# Fitting a minibinder to the helix and strand edges of HesB

The binder covered a surface where a helix of the target lay beside exposed β-strands, with hydrophobic side chains between them and charged loops around the rim. That surface belonged to HesB, an Fe-S cluster assembly protein from Microbacteriaceae. All structures and binding outcomes here were computed predictions, and none was measured.

Target sequence: MLTISENAATIIKGLVNQIELENDAGLRIGTKPDDAKGLGLAIAPAPNEGDQVVERDGSRVFLDPAAAPELTDKELDALIDGDTFRFSLRTRS

Starting binder, 64 residues: DYFIVPARKYQFLVTIEYGGGDDDDDPDTPNIYVKPVGSEETHRMMRRLYRRLRKEDPKLLAPQ

Folding the sequences together gives this model.
């Protein structure tokens, strides 16, 4: 099951709040519409039907059923890099 | 490889980069960059968020 780092949780909560989405909102990881091998990322007000929901400290990440199997051994981490959020999917040790 | 993601009245550019390996067995992790695009309102919103997070939790900043 994907895990969420402390930093990623803080950034996701901050982003959802700053955009003025409700507390049910989260970061959605899925496949791209035109490339099933590529990952996509969106900010969603709620999970899609069938999404896996992972929570940490009030942050939520929604996993597209097609993407979820590839993320079971990963951790979602995040940092602020200039004017950019940099999210990483790291293999857990 | 990039695409535009809307969220409420804001728009973000999402760029996905994999690390240095091209090998199918490579354990390199993808990096996913999210930054504001499309309007000054989105840029101002993100700048305020960045400033608040930096002040409240400076460990979030990428190392120089």

The binder's third strand paired with target F85, F87 and L89 through backbone hydrogen bonds. Its first two strands reached toward target I19 and I43, its helix lay across target Q18 and F85, and its tail ran along target I80. Each mutant was made from the best design so far, the incumbent, and compared with it.

## The binder's strands

The A7->G + Y10->Q mutant was predicted to engage the target far less strongly than the incumbent did. Binder A7 had rested on target I43 and binder Y10 on target I19, and neither replacement kept a steady contact. Binder V5 and F12 also lost contacts, suggesting that removing nonpolar surface loosened this whole edge.

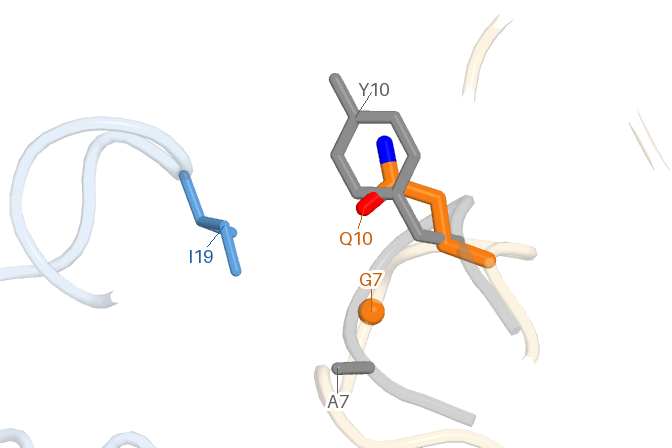
A7->G + Y10->Q near target I19, with the old binder laid onto the new pose, old side chains in gray, new ones in orange and target residues in blue. In every panel, a dashed line is a polar contact in that particular model; the text follows the consensus of the predictions, so the two can differ.

For F3->V + F12->W + K59->R, the predicted call was sharply reduced binding. Binder F3 had covered target K32 and G40, binder F12 had met target L15 and I43, and binder K59 had formed a salt bridge with target E6. The mutant could not be placed reliably, so crowding by tryptophan was only one possible cause.

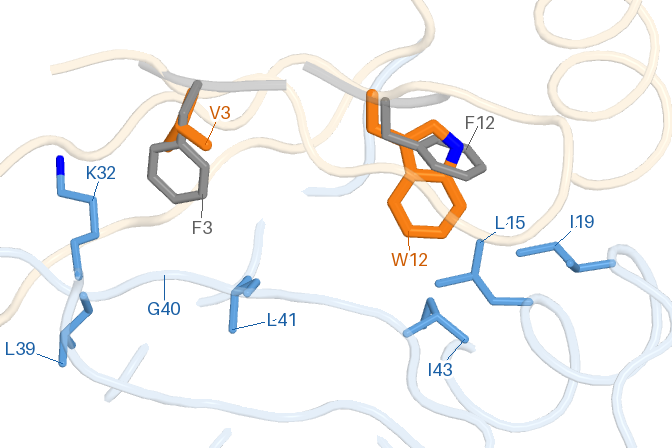
F12->W and F3->V among target L15, I19, K32, G40 and I43.

Per the model, R8->P + V34->H + K35->H probably impaired recognition severely. Binder R8 had paired with target E20, while binder V34 and K35 lay against target F87 and T84, respectively. No dependable arrangement emerged. Proline removed a charge, and polar histidine may have suited the spot beside target F87 poorly.

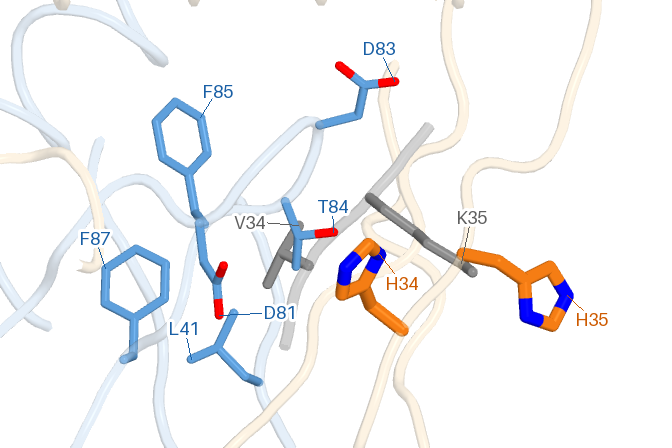
V34->H and K35->H, laid onto the earlier pose, beside target T84, F85 and F87.

## The binder's helix and tail

Computed against the incumbent, R8->M + L49->Y came out negative for binding. Methionine kept contact with target L21 but gave up the salt bridge to target E20. Tyrosine hydrogen-bonded to the backbone of target I11 but lost leucine's contact with target L15, and binder R52 let go of target Q18. Either the missing charge or the larger ring could have been responsible.

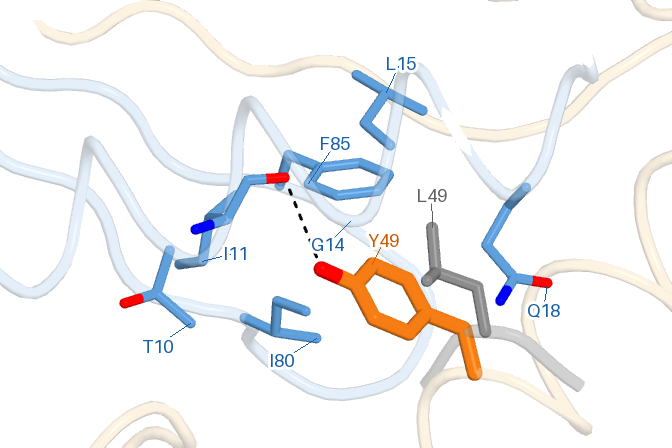
L49->Y among target I11, G14, L15, Q18, I80 and F85.

If Y18->I + L61->V were made, predicted binding would probably be about the same, so the incumbent stayed. Binder Y18 had only grazed target K37 and L39, and isoleucine found no steady partner. Valine loosened the contact with target I80. These contacts may have mattered little, or new hydrogen bonds elsewhere, to target T91 and N7, may have compensated.

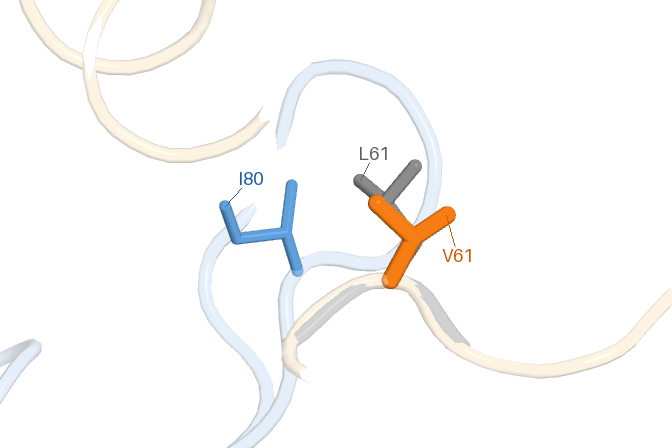
L61->V beside target I80.

The Y50->L + R52->N mutant was modelled to engage the target about as strongly as the incumbent did, and was not kept. Leucine extended the tyrosine's contact with target I80 to target D83 and F85, while the shorter asparagine lost arginine's hydrogen bond to target Q18. A gain and a loss may have cancelled.

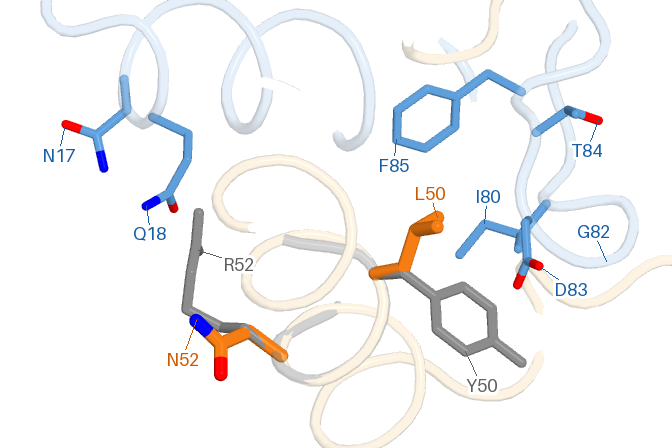
Y50->L + R52->N with target Q18, I80, D83 and F85.

## The face of the target helix

The predicted call on F12->N + L49->F was greatly reduced binding. Both original binder residues had touched target L15, with L49 also fitting against target G14, Q18 and F85. The mutant's position was too uncertain to read. Plausibly, asparagine left a hydrophobic patch uncovered, or phenylalanine was too bulky beside the target helix.

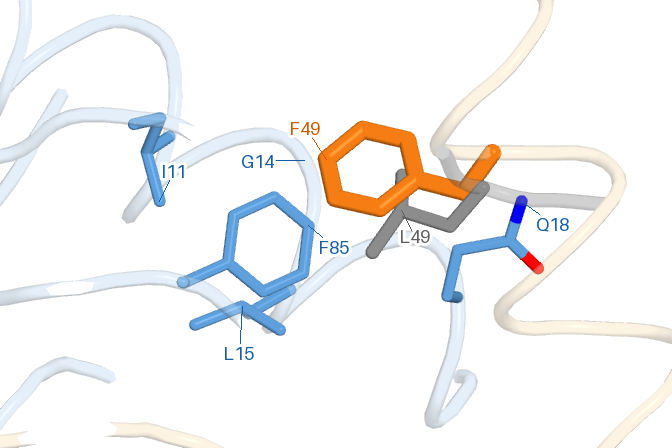
L49->F among target I11, G14, L15, Q18 and F85.

According to the model, R8->D + F12->V + L60->E probably damaged recognition badly. Binder L60 had nestled among target N7, T10, I11 and I80, an unpromising place for a carboxylate. Aspartate also brought a like charge toward target E20, and valine offered less surface than phenylalanine. With no trustworthy complex, these explanations remained inferences.

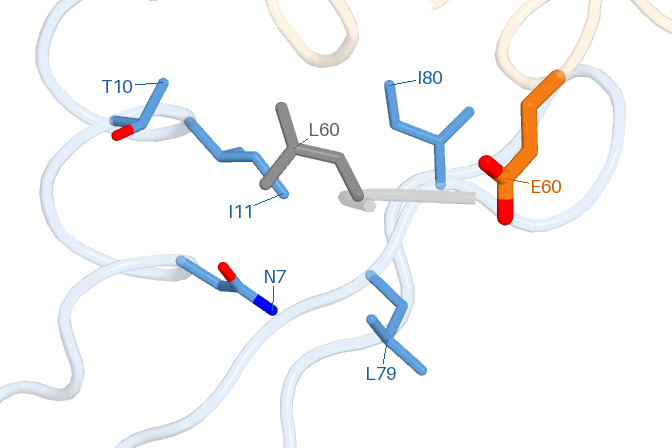
L60->E, laid onto the earlier pose, among target N7, T10, I11 and I80.

## Along the target hairpin

Set against the incumbent, P30->I + Y50->Q was computed as positive for binding, and both edits were carried forward. Isoleucine kept proline's packing and backbone hydrogen bond with target L89, and binder D28 gained a backbone hydrogen bond to target K74. Glutamine reached target D83 and F85 as well as I80. Isoleucine generally suits strands better than proline, and glutamine may have suited the partly polar hairpin turn, but their contributions could not be separated.

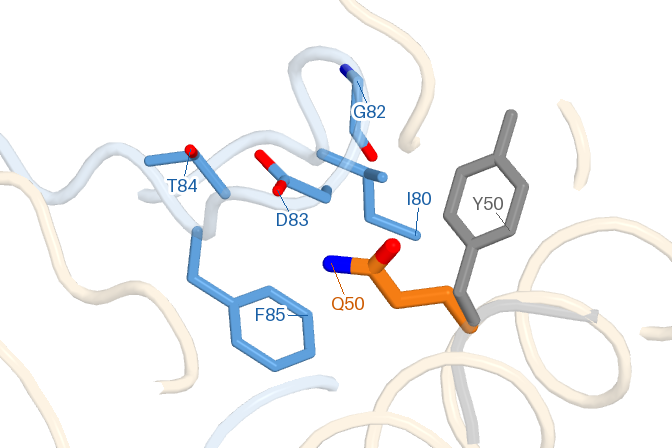
Y50->Q beside target I80, D83 and F85.

Were F3->K + D28->K + L60->F made, binding would be expected to suffer heavily. Binder K3 lost the ring's contacts with target K32 and G40, and the salt bridge from binder D1 disappeared. Binder K28 made its backbone bond to target T91 instead of K74. Phenylalanine stayed against the target helix but lost both packing and backbone pairing with target I80, so both ends of the binder appeared to loosen.

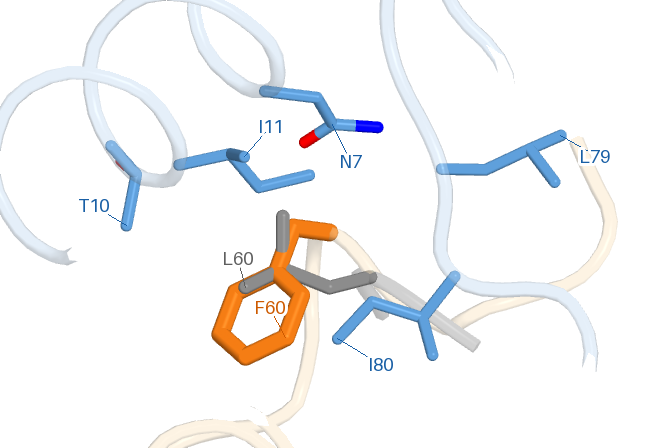
L60->F with target N7, T10, I11 and I80.

The P6->T + R54->K mutant was predicted to engage the target more strongly than the incumbent did, and replaced it. Neither residue at binder position 6 held a steady contact. Lysine stayed against target I80 but lacked arginine's hydrogen bond to the backbone of target G82, and binder V5 left target A42. The contacts did not explain the gain, though threonine may have favored a more regular first strand.

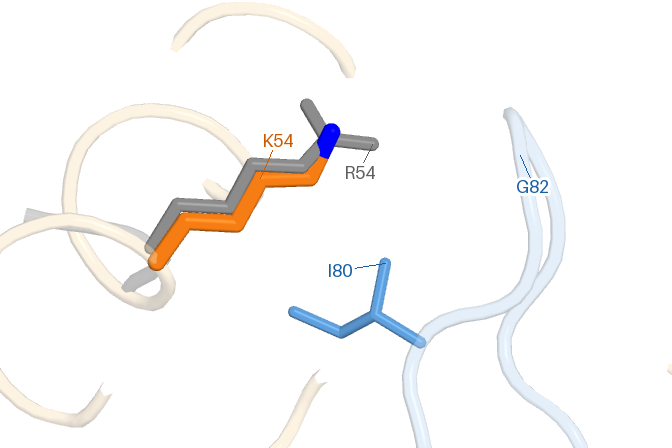
R54->K near target I80 and G82.

## The binder's acidic loop

For G21->T + D22->P, the prediction was essentially unchanged binding, and the incumbent remained. Neither original residue had a steady target partner. Threonine merely brushed target R86 and proline made no lasting contact, consistent with changes at the margin of the interface.

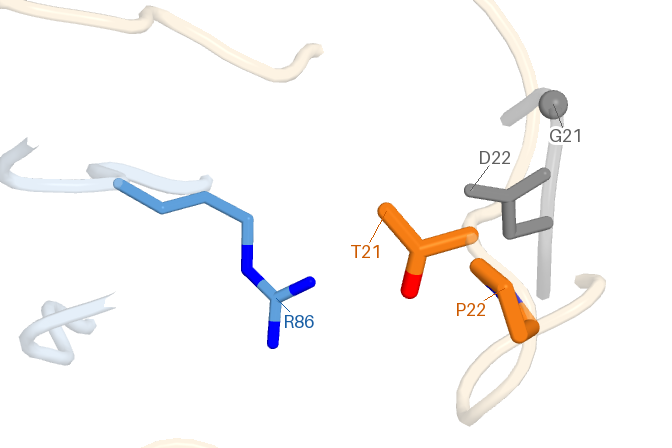
G21->T + D22->P near target R86, with the old binder laid onto the new pose.

Per the model, D22->P + D28->N + K35->A probably enhanced recognition, and this mutant became the incumbent. Here proline settled against target R86. Asparagine preserved the backbone hydrogen bond to target K74, and alanine still touched target T84. Elsewhere, binder Q50 gained a hydrogen bond to the backbone of target T84, binder Y33 left that residue, and binder V5 returned to target A42. Since D22->P had also appeared in a neutral mutant, any benefit from it seemed to depend on the accompanying edits.

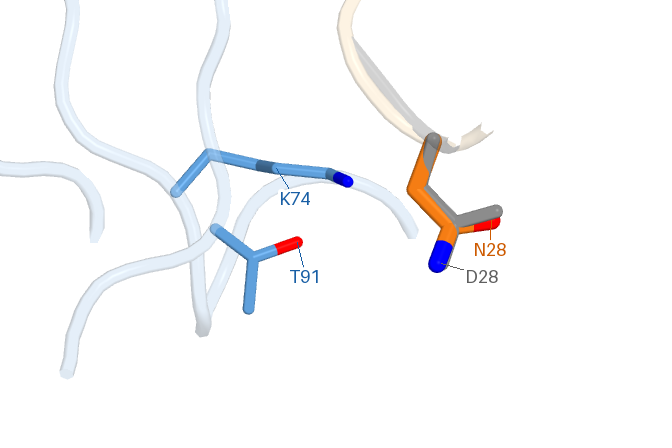
D28->N with target K74 and T91.

## The hairpin turn and the rim

Computed against this incumbent, R8->G + Q50->I + A62->K was negative for binding. Glycine surrendered arginine's salt bridge and hydrogen bond with target E20. Isoleucine kept the packing around target I80, D83 and F85, but its side chain could not hydrogen-bond to target T84. Lysine added a salt bridge to target D81 while losing target L79, apparently too little to make up the difference.

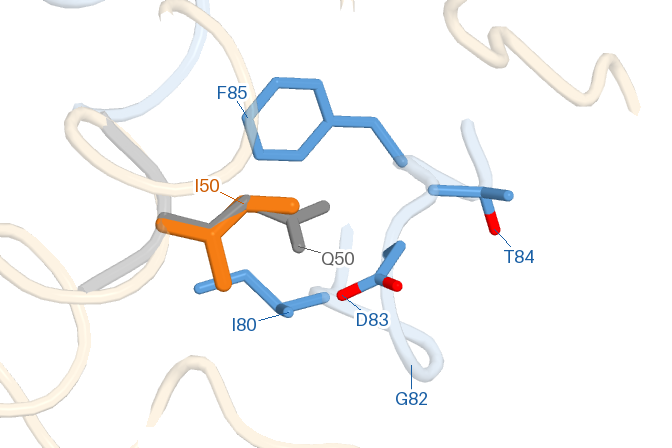
Q50->I beside target I80, D83, T84 and F85.

If D26->Q + Q50->M were made, predicted binding would probably be compromised. Binder position 26 only traded a glancing contact with target T91 for one with target R90. Methionine lay against the turn without glutamine's hydrogen bond, and target R86 lost both its contact with binder P22 and a salt bridge with binder D23. The cost could have arisen at either site.

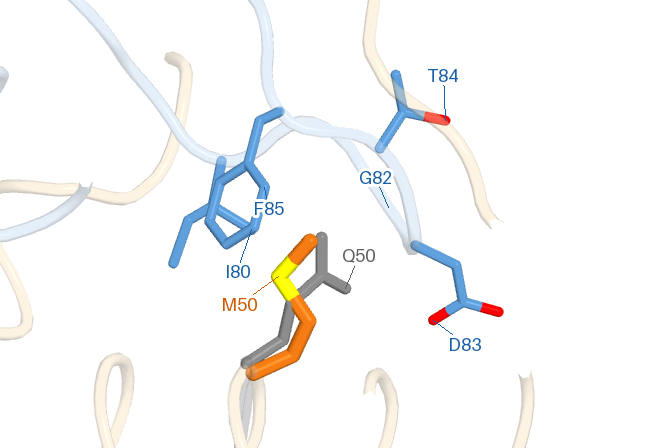
Q50->M among target I80, D83, T84 and F85.

The D24->S + D26->N + L60->F mutant was modelled to engage the target far less strongly than the incumbent did. The binder's two aspartates had only skimmed target R90 and T91. Phenylalanine touched target I80 this time, but again lost the backbone hydrogen bond to it, while binder L61 and N28 lost their contacts. The recurrence suggested that the ring displaced the tail, although L60->F was never tested alone.

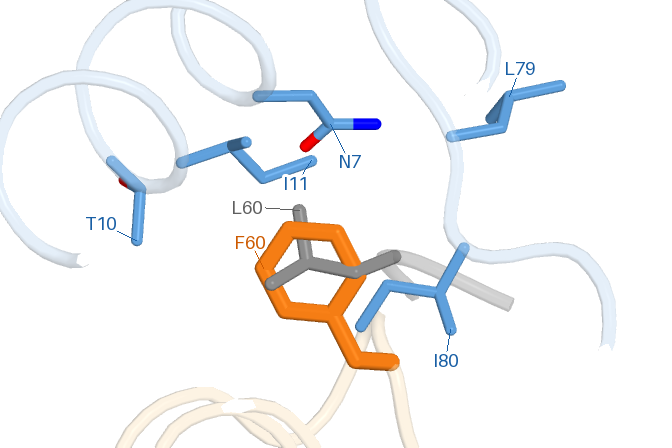
L60->F beside target N7, T10, I11, L79 and I80.

## The end of the target helix

The predicted call on R8->W + Q50->I was reduced binding. Tryptophan made only faint contact with target I19 and E20, where arginine had supplied packing, a hydrogen bond and a complementary charge. Isoleucine again kept its neighbors but dropped the bond to target T84. Hydrophobic surface seemed a poor substitute for one or both polar groups.

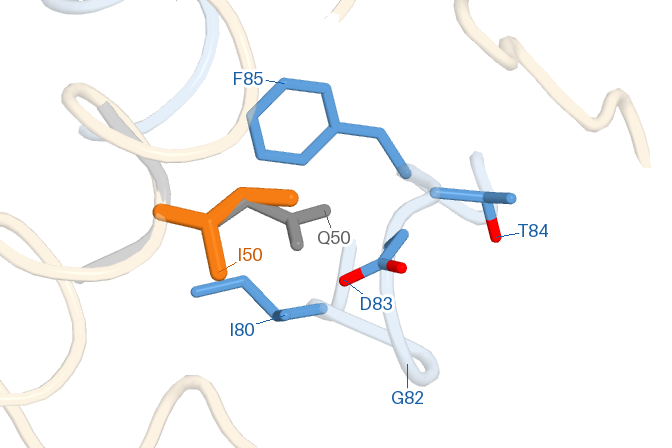
Q50->I with target I80, G82, D83, T84 and F85.

By the model's account, D24->N + M45->Y probably impaired recognition. Binder position 24 stayed at the fringe of target R90. Methionine had leaned on target Q18, and tyrosine added target L15 and I19, with a hydrogen bond to the backbone of L15. However, binder R52 and Y18 lost hydrogen bonds to target Q18 and L39, respectively, and binder V5 left target A42. The ring may have won local contacts at the expense of the wider fit.

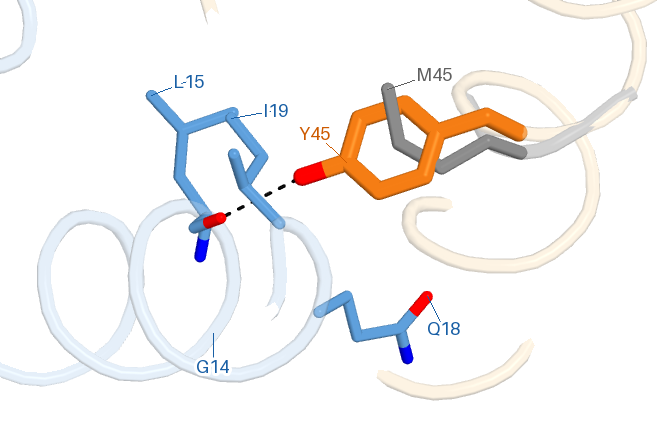
M45->Y beside target G14, L15, Q18 and I19.

## The whole interface

The best design carried P6->T + D22->P + D28->N + P30->I + K35->A + Y50->Q + R54->K. Its predicted binding was far better than that of the starting binder, and its interface was modelled with confidence.

Final binder: DYFIVTARKYQFLVTIEYGGGPDDDDPNTINIYVAPVGSEETHRMMRRLQRRLKKEDPKLLAPQ

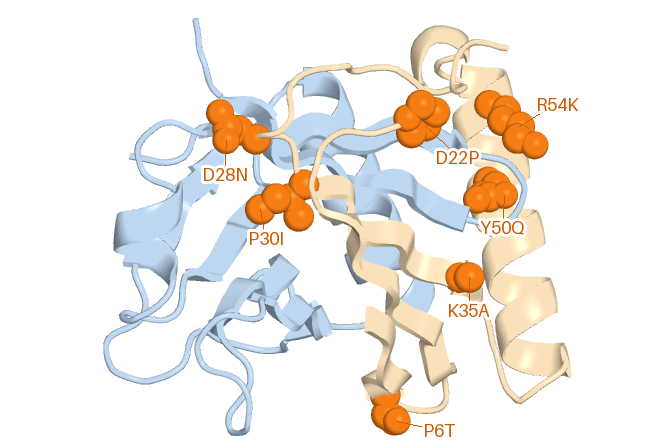
The whole final complex, with the target in pale blue, the binder in pale orange and side chains that differ from the start as orange spheres.

The predictions favored a binder whose positions 30, 32 and 34 paired with the backbone of target L89, F87 and F85, and whose tail paired with target I80. Around that framework they favored hydrophobic side chains of the original size: phenylalanine at binder positions 3 and 12, leucine at 49 and 60, methionine at 45, and binder A7 and Y10 over target I43 and I19.

At the rim they favored arginine at binder position 8, facing target E20, and glutamine at 50, within reach of the backbone of target T84. The gains came from mutants that left the central hydrophobic residues alone, including those that replaced strand prolines with β-branched residues.

They disfavored aromatic rings at binder positions 45, 49 and 60, polar or charged groups in the hydrophobic contacts at 3, 12, 34 and 60, and loss of the positive charge at 8. Because every mutant combined edits, each of these preferences remained an inference.